The target was a STAS/SEC14 domain-containing protein from Leeuwenhoekiella.

Target sequence: MGLRFFELGDKVLGFVATSKVNEQILEEVHEELEKRLKQHDKIRVYCENASGLPMSFKATMEDLLFKMKYKDRFEKIAIVSDTYSDKLRTKAECTFVRSQCHFFKCHNRTEALQWVSS

Starting binder sequence: DDDEDDDDDDDKDAKKEAKKILKRIEKAPDNDDDLSDAFLELIIIAKKNPSSKSFMDLLESALKELLKKKESEAKEVLKEFLKELLKVLKKDKD

Co-folded model of the target and the binder:
Amino acid sequence: MGLRFFELGDKVLGFVATSKVNEQILEEVHEELEKRLKQHDKIRVYCENASGLPMSFKATMEDLLFKMKYKDRFEKIAIVSDTYSDKLRTKAECTFVRSQCHFFKCHNRTEALQWVSS
Amino acid sequence: DDDEDDDDDDDKDAKKEAKKILKRIEKAPDNDDDLSDAFLELIIIAKKNPSSKSFMDLLESALKELLKKKESEAKEVLKEFLKELLKVLKKDKD
């Protein structure tokens, strides 16, 4: 309904949000990530915010806490969004995750998919 | 090489930027978009200090409080986080 989930090959777990990312949508993303983390030591993640809206305040705080909890469990993180708040969030999260971590504008989503898969 | 003779300017810049953000938090309406952006900027500024366990513990505590509290209380939590962050920035100069 407001979130699409996909896998790209056997390495990348992807998400596309088409509505404002609130606490419920982010919880769904985190549940799927945790399932993958039960099977793999490190994962690659593609998250696209196609809504054009910033994430809610609590969703932003929850994502920060999630990335702190799993800071050593990511290999690559691609965030795709046109919002300034998502660019800031990516920069903040990149300060403490031990992974390659990069922000892309939505018009560069093909580049983001290629990068996270490589 | 990226080394410079004088590193004091970086420390003063971080404190100056943190104080500007405090003024934004104090002036901000109860609009959570501005408060969220301000908090994210504080995290980025804090990276310029040693990523010590004390900073990560402080950040985690602030996040848990922000998730527990009503949004009307977020300014108070952010002001407390900033006060503690400024203490961490001052430890370099005891």
């Amino acid at each position: 309904m407001g979130l699409r989930f996909f896998e790209l090959g056997d390495k990348v777990l992807g998400f596309v949000a088409t509505s404002k990312v609130n606490e419920q949508i982010l919880e769904e993303v985190h549940e799927e990530l945790e399932k993958r983390l039960k099977q793999h030591d490190k994962i690659r993640v593609y998250c696209e915010n196609a809504s054009g809206l910033p994430m809610s305040f609590k969703a932003t705080m929850e994502d920060l806490l999630f990335k702190m909890k799993y800071k050593d469990r990511f290999e690559k993180i691609a965030i795709v969004s046109d919002t300034y708040s998502d660019k800031l969030r990516t920069k903040a999260e990149c300060t403490f995750v031990r992974s390659q971590c990069h922000f892309f504008k939505c018009h560069n989503r093909t580049e983001a998919l290629q990068w996270v898969s490589s | 090489d990226d080394d410079e003779d004088d590193d004091d300017d970086d420390d003063k810049d971080a404190k100056k930027e943190a104080k500007k953000i405090l003024k934004r938090i104090e002036k901000a309406p109860d609009n959570d978009d501005d408060l969220s952006d301000a908090f994210l900027e504080l995290i980025i500024i804090a990276k310029k200090n040693p990523s010590s366990k004390s900073f990560m513990d402080l950040l985690e505590s602030a996040l848990k409080e922000l998730l527990k509290k009503k949004e009307s209380e977020a300014k108070e939590v952010l002001k407390e986080f900033l006060k503690e962050l400024l203490k961490v920035l001052k430890k370099d100069k005891d």

All structures and binding outcomes here were predicted, and none was measured.

The model suggested that Leu63Ile with Glu71Ile raised affinity for the target. Binder residue 63 still lay against target Met61, Leu64 and Leu65, and residue 71 against target Phe57. An uncharged side chain may have suited that aromatic ring better, but the unchanged contacts left the cause open. This mutant became the working design.

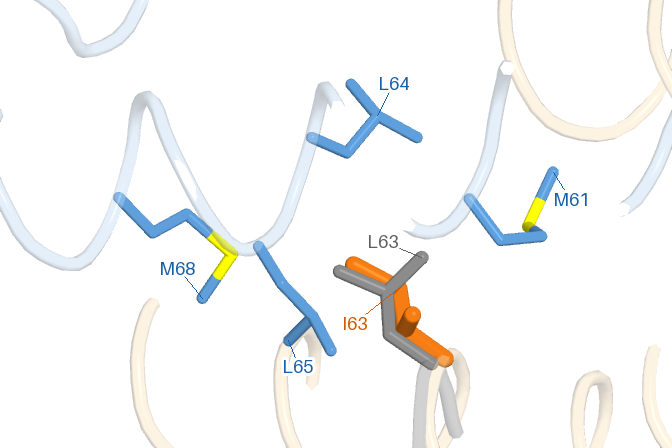
Leu63Ile beside target Met61, Leu64, Leu65 and Met68, with the old side chain gray, the new one orange and target residues blue. Dashes in these pictures mark polar contacts in a single prediction; some don't hold up in repeat predictions, and the text doesn't count them.

After Ser36Val, Ser51Leu, Met56Asn and Glu60Asp, the modelled interface was less stable. Val36 added a contact with target Thr60, while binder positions 51 and 60 stayed peripheral. Met56 had rested on target Met68 and Phe96, whereas the shorter, polar Asn56 only grazed Met68, a plausible source of the loss.

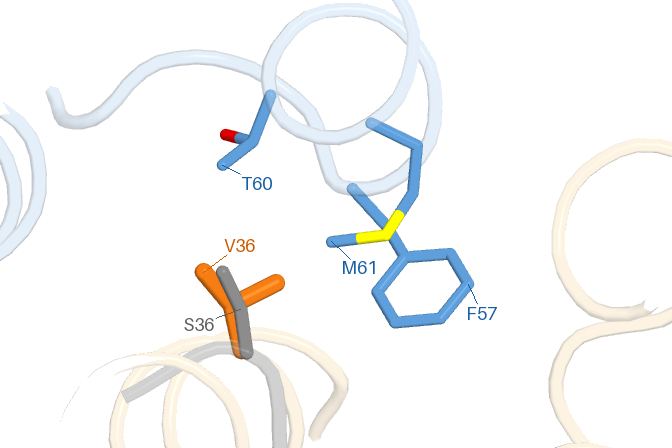
Ser36Val beside target Phe57, Thr60 and Met61.

Prediction placed Ser36Ile, Leu40Gln, Ile44Met and Glu60Leu far below the working design. No reliable bound arrangement emerged, so the new contacts were unknown. Leu40 had sat among target Thr60, Leu64, Leu88, Arg89 and Ala92, a largely nonpolar site that may have suited glutamine's amide poorly.

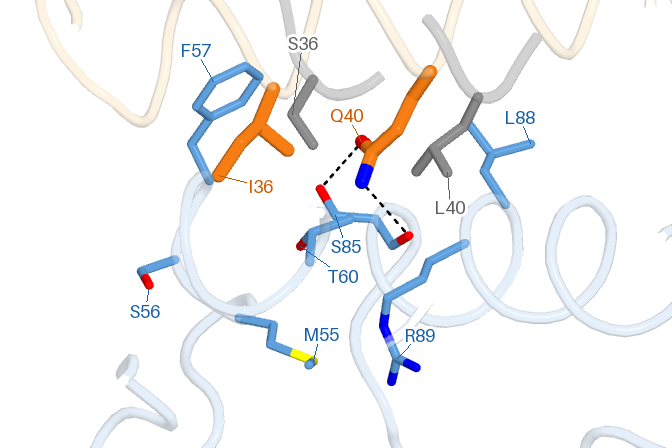
Leu40Gln and Ser36Ile with target Phe57, Thr60, Leu88 and Arg89.

The mutant carrying Phe39Asn, Ile44Leu, Pro50Asn and Met56Pro had greatly diminished predicted binding. Leu44 kept isoleucine's partners, but binder positions 39 and 43 both lost target Leu64. Pro56 gave up target Phe96 and scarcely reached Met68. Thinner hydrophobic packing and a proline within a helix could both have contributed.

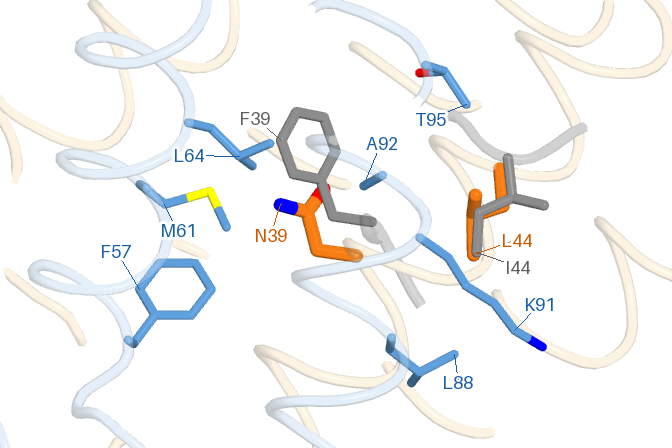
Ile44Leu and Phe39Asn with target Met61, Leu64, Lys91 and Ala92.

When Asp33Lys, Ile43Ser, Pro50Leu and Met56Glu were applied, predicted binding stayed about flat. Ser43 lost isoleucine's hold on target Leu64 and Ala92. Glu56, however, retained target Met68 and formed a salt bridge with target Lys71, while binder Phe55 picked up target Phe96. Gains may have offset losses, and the working design was kept.

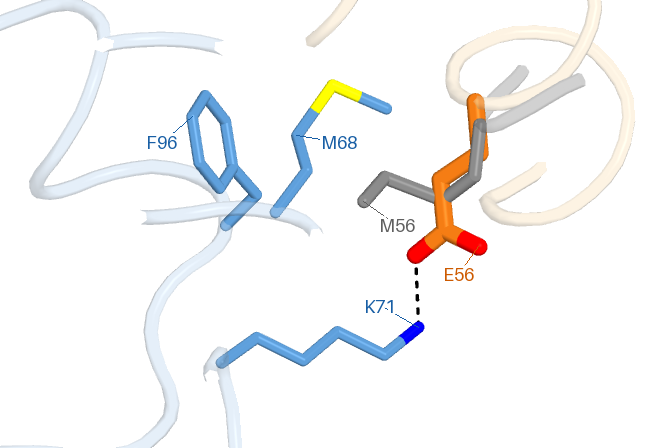
Met56Glu beside target Met68, Lys71 and Phe96.

The model suggested that Phe39Leu, Glu41Arg, Leu59Pro and Leu67Ile lowered affinity. Arg41 gained a hydrogen bond to target Tyr84, but binder Asp37 lost its bond to target Ser85. Pro59 abandoned leucine's contacts with target Met68 and Phe96 and, lacking a backbone amide hydrogen, may have disturbed the binder's third helix.

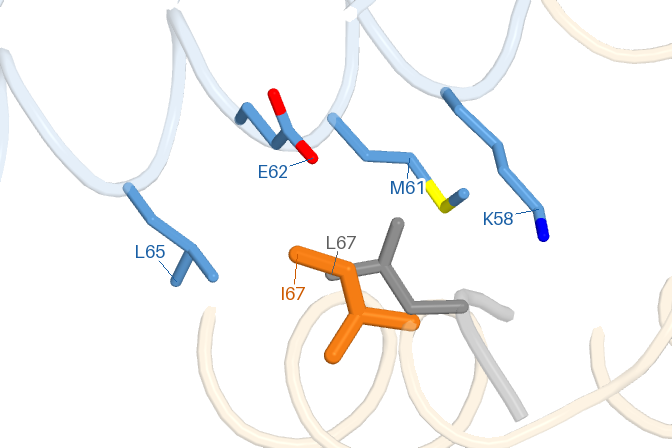
Leu67Ile beside target Lys58, Met61, Glu62 and Leu65.

After Phe39Tyr, Ile43Pro, Ile44Val and Pro50Asp, the interface was predicted to be much less stable. The binder could not be placed with confidence. Its second helix had used positions 39, 43 and 44 to cover target Met61, Leu64, Lys91 and Ala92, and a proline there may have distorted that whole face.

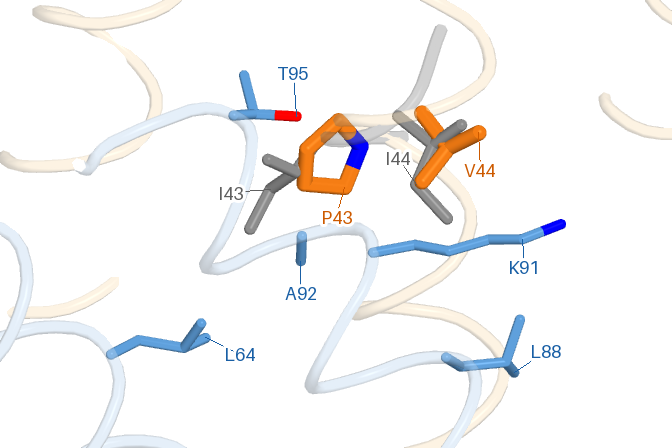
Ile44Val and Ile43Pro with target Leu64, Lys91 and Ala92.

The calculation ranked Phe39Trp, Leu59Ala, Glu60Asp and Leu67Ile far below the working design. Despite its size, Trp39 kept only target Met61 and lost Leu64. Ala59 no longer reached target Met68 or Phe96. Alanine favors helices, so the packing lost at binder position 59 may have mattered even without a backbone disturbance.

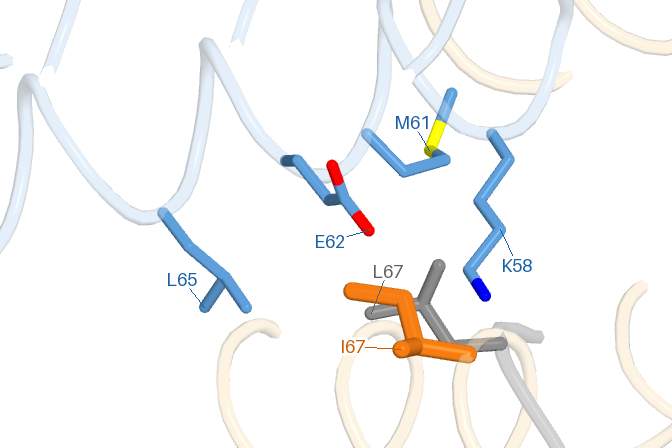
Leu67Ile with target Lys58, Met61, Glu62 and Leu65.

The mutant carrying Asp33Lys, Asp37Glu, Ile43Gln and Asp57Lys had diminished predicted binding. Glu37 preserved the hydrogen bond to target Ser85 and added Tyr84. Gln43 hydrogen-bonded to the backbone of target Ala92 but left Leu64, and binder Ser36 lost target Phe57. Since the Ser43 mutant had also shed that Leu64 contact without a net cost, the explanation remained uncertain.

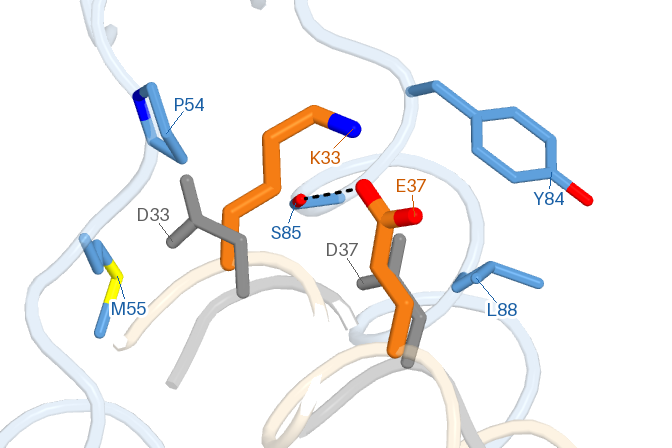
Asp37Glu and Asp33Lys with target Pro54, Tyr84, Ser85 and Leu88.

When Asp33Lys, Ser36Asn, Asp37Glu and Leu40Tyr were applied, predicted binding went up. Ser36 had simply leaned on target Phe57; Asn36 also hydrogen-bonded to target Thr60 and the Met55 backbone. Tyr40 met all of leucine's partners with a larger surface, and binder Asp32 gained a salt bridge to target Lys20. Lys33 and Glu37 had made the same contacts in the preceding mutant, hinting at a benefit from Asn36 or Tyr40, though neither was tested alone. All four mutations entered the working design.

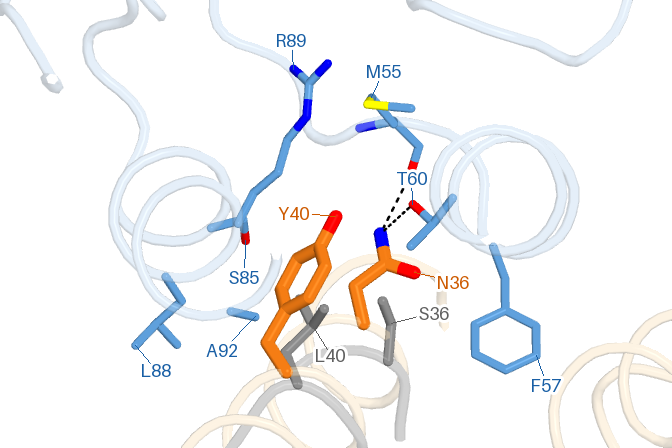
Leu40Tyr and Ser36Asn with target Met55, Phe57, Thr60, Leu88 and Arg89.

The model suggested that Phe39Tyr with Glu60Ile left affinity much lower. Tyr39 retained target Met61 and Leu64, and Ile60 settled onto target Met68, while binder Tyr40 lost target Leu64 and hydrogen-bonded to Thr60. Placing Tyr39's hydroxyl among nonpolar residues may have been costly, but the contacts did not explain so large a drop.

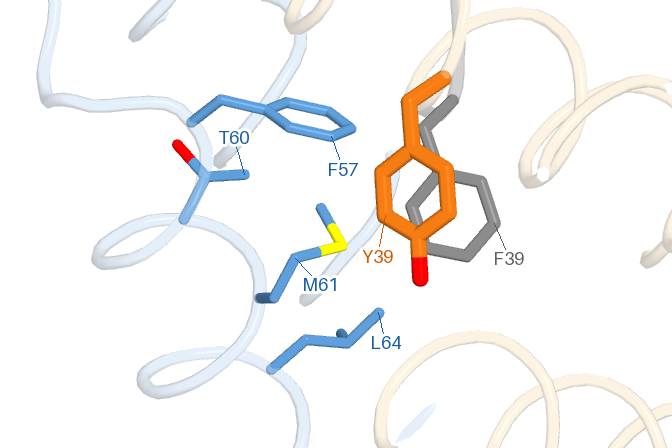
Phe39Tyr beside target Phe57, Thr60, Met61 and Leu64.

After Phe39Ile and Ile44Asp, the computed interface was less stable. Ile39 held target Met61 but lost Leu64. Ile44 had covered target Lys91 and Ala92, whereas Asp44 merely brushed Lys91 and formed no salt bridge. Both mutations removed nonpolar contact, so either could have been responsible.

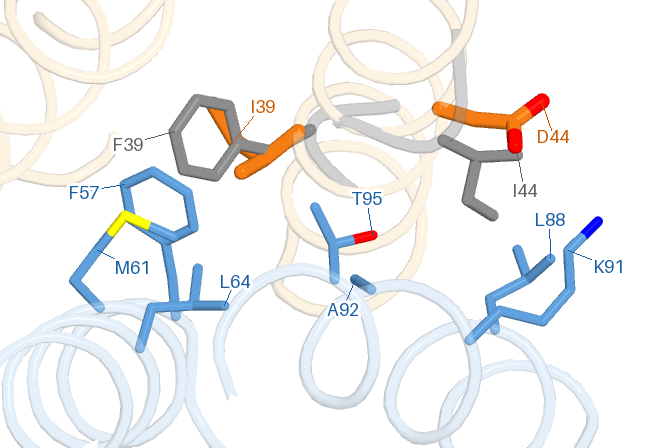
Ile44Asp and Phe39Ile with target Met61, Leu64, Lys91 and Ala92.

Prediction placed Met56Glu with Leu66Tyr below the working design. Met56 had spanned target Met68, Lys71 and Phe96; Glu56 kept only Phe96, without the salt bridge seen earlier. Tyr66 added target Lys58 to leucine's Phe57 and Met61, but binder Asn36 lost target Phe57. An unpaired charge or the bulkier ring may have been unfavorable.

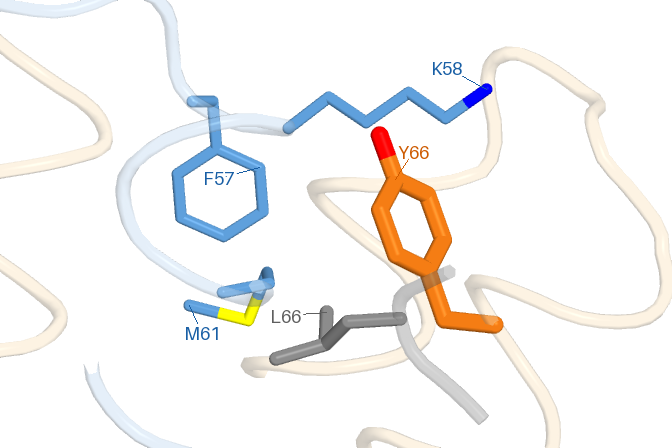
Leu66Tyr beside target Phe57, Lys58 and Met61.

The mutant carrying Asp32Ser, Ser51Gln, Ile63Tyr and Leu66Met had sharply diminished predicted binding. It yielded no dependable complex, so any cause was conjecture. Ser32 lacked the charge that had paired with target Lys20, and Tyr63 may have been too large for isoleucine's place among target Met61, Leu64 and Leu65.

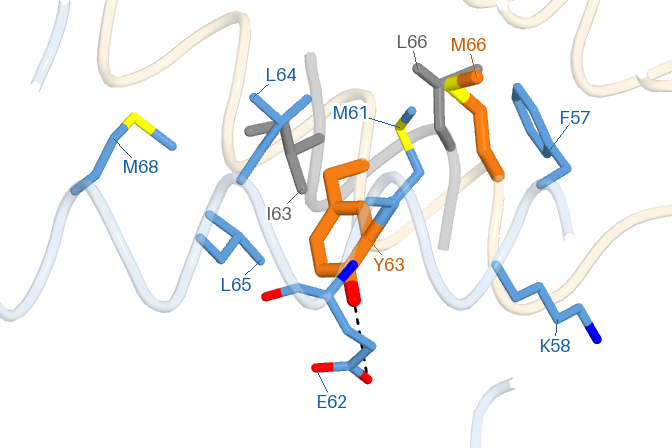
Ile63Tyr and Leu66Met with target Phe57, Met61, Leu64 and Leu65.

When Leu66Tyr and Lys68Ala were applied, predicted binding went down. Binder position 68 had no lasting target contact before or after, and Tyr66 kept target Phe57 and Met61. Elsewhere, binder Tyr40 lost target Leu64 and binder Met56 lost target Met68, suggesting that the larger ring may have shifted the fit.

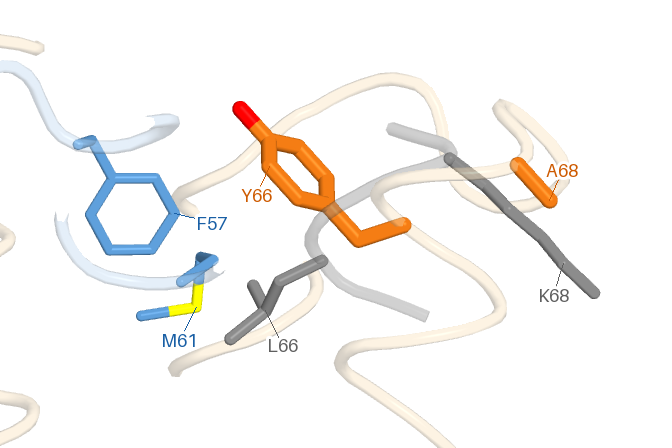
Leu66Tyr and Lys68Ala with target Phe57 and Met61.

The model suggested that Glu26Lys with Leu66Tyr left affinity far lower. Binder position 26 stayed outside the interface. Tyr66 added contact with target Lys58, while binder Leu67 lost its backbone hydrogen bond to that residue. Tyrosine again seemed a poor fit, although an indirect effect of the charge reversal could not be excluded.

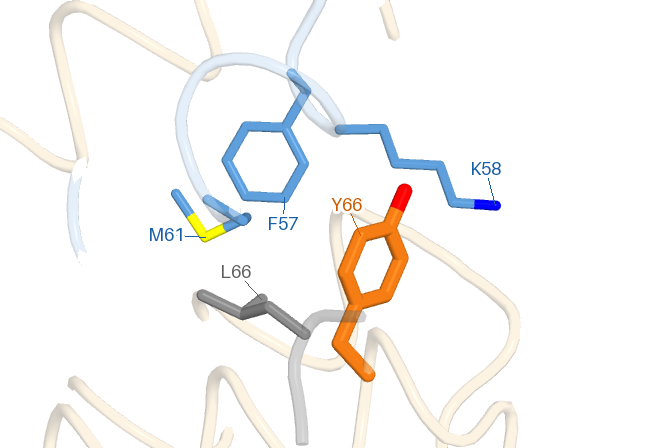
Leu66Tyr with target Phe57, Lys58 and Met61.

The best design overall carried Asp33Lys, Ser36Asn, Asp37Glu, Leu40Tyr, Leu63Ile and Glu71Ile. It was predicted to bind better than the starting binder, with a confidently modelled interface.

Final binder sequence: DDDEDDDDDDDKDAKKEAKKILKRIEKAPDNDKDLNEAFYELIIIAKKNPSSKSFMDLLESAIKELLKKKISEAKEVLKEFLKELLKVLKKDKD

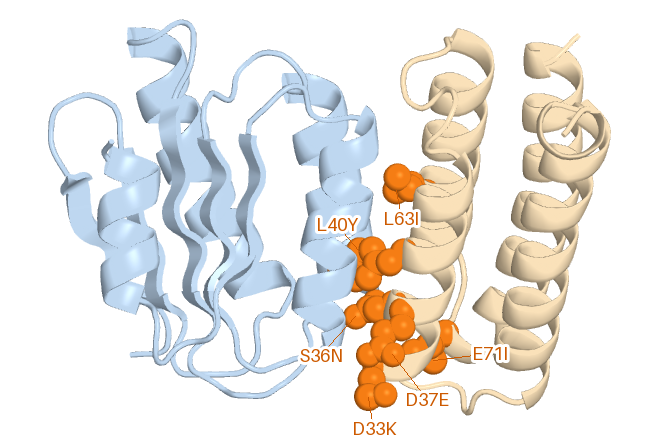
The final complex, with the target pale blue, the binder pale orange and side chains differing from the start as orange spheres.

The predictions favored two binder helices laying hydrophobic side chains across target Phe57, Met61, Leu64, Met68, Leu88, Ala92 and Phe96. On the binder, that meant aromatic Phe39 and Tyr40, aliphatic Ile43, Ile44, Leu59, Ile63, Leu66 and Leu67, and flexible Met56. Beside this patch they favored polar groups with specific partners: binder Asp32 with target Lys20, binder Asn36 with target Thr60 and the Met55 backbone, and an acidic binder residue 37 with target Ser85.

The predictions disfavored every mutant that replaced binder Phe39, Ile44, Leu59 or Leu66, even conservatively, as well as those with tyrosine at 63 or a new proline in the contacting helices. Mutants with polar residues at binder positions 43 or 56 at best broke even. Because mutations always came in groups, these preferences remained inferences from combined changes.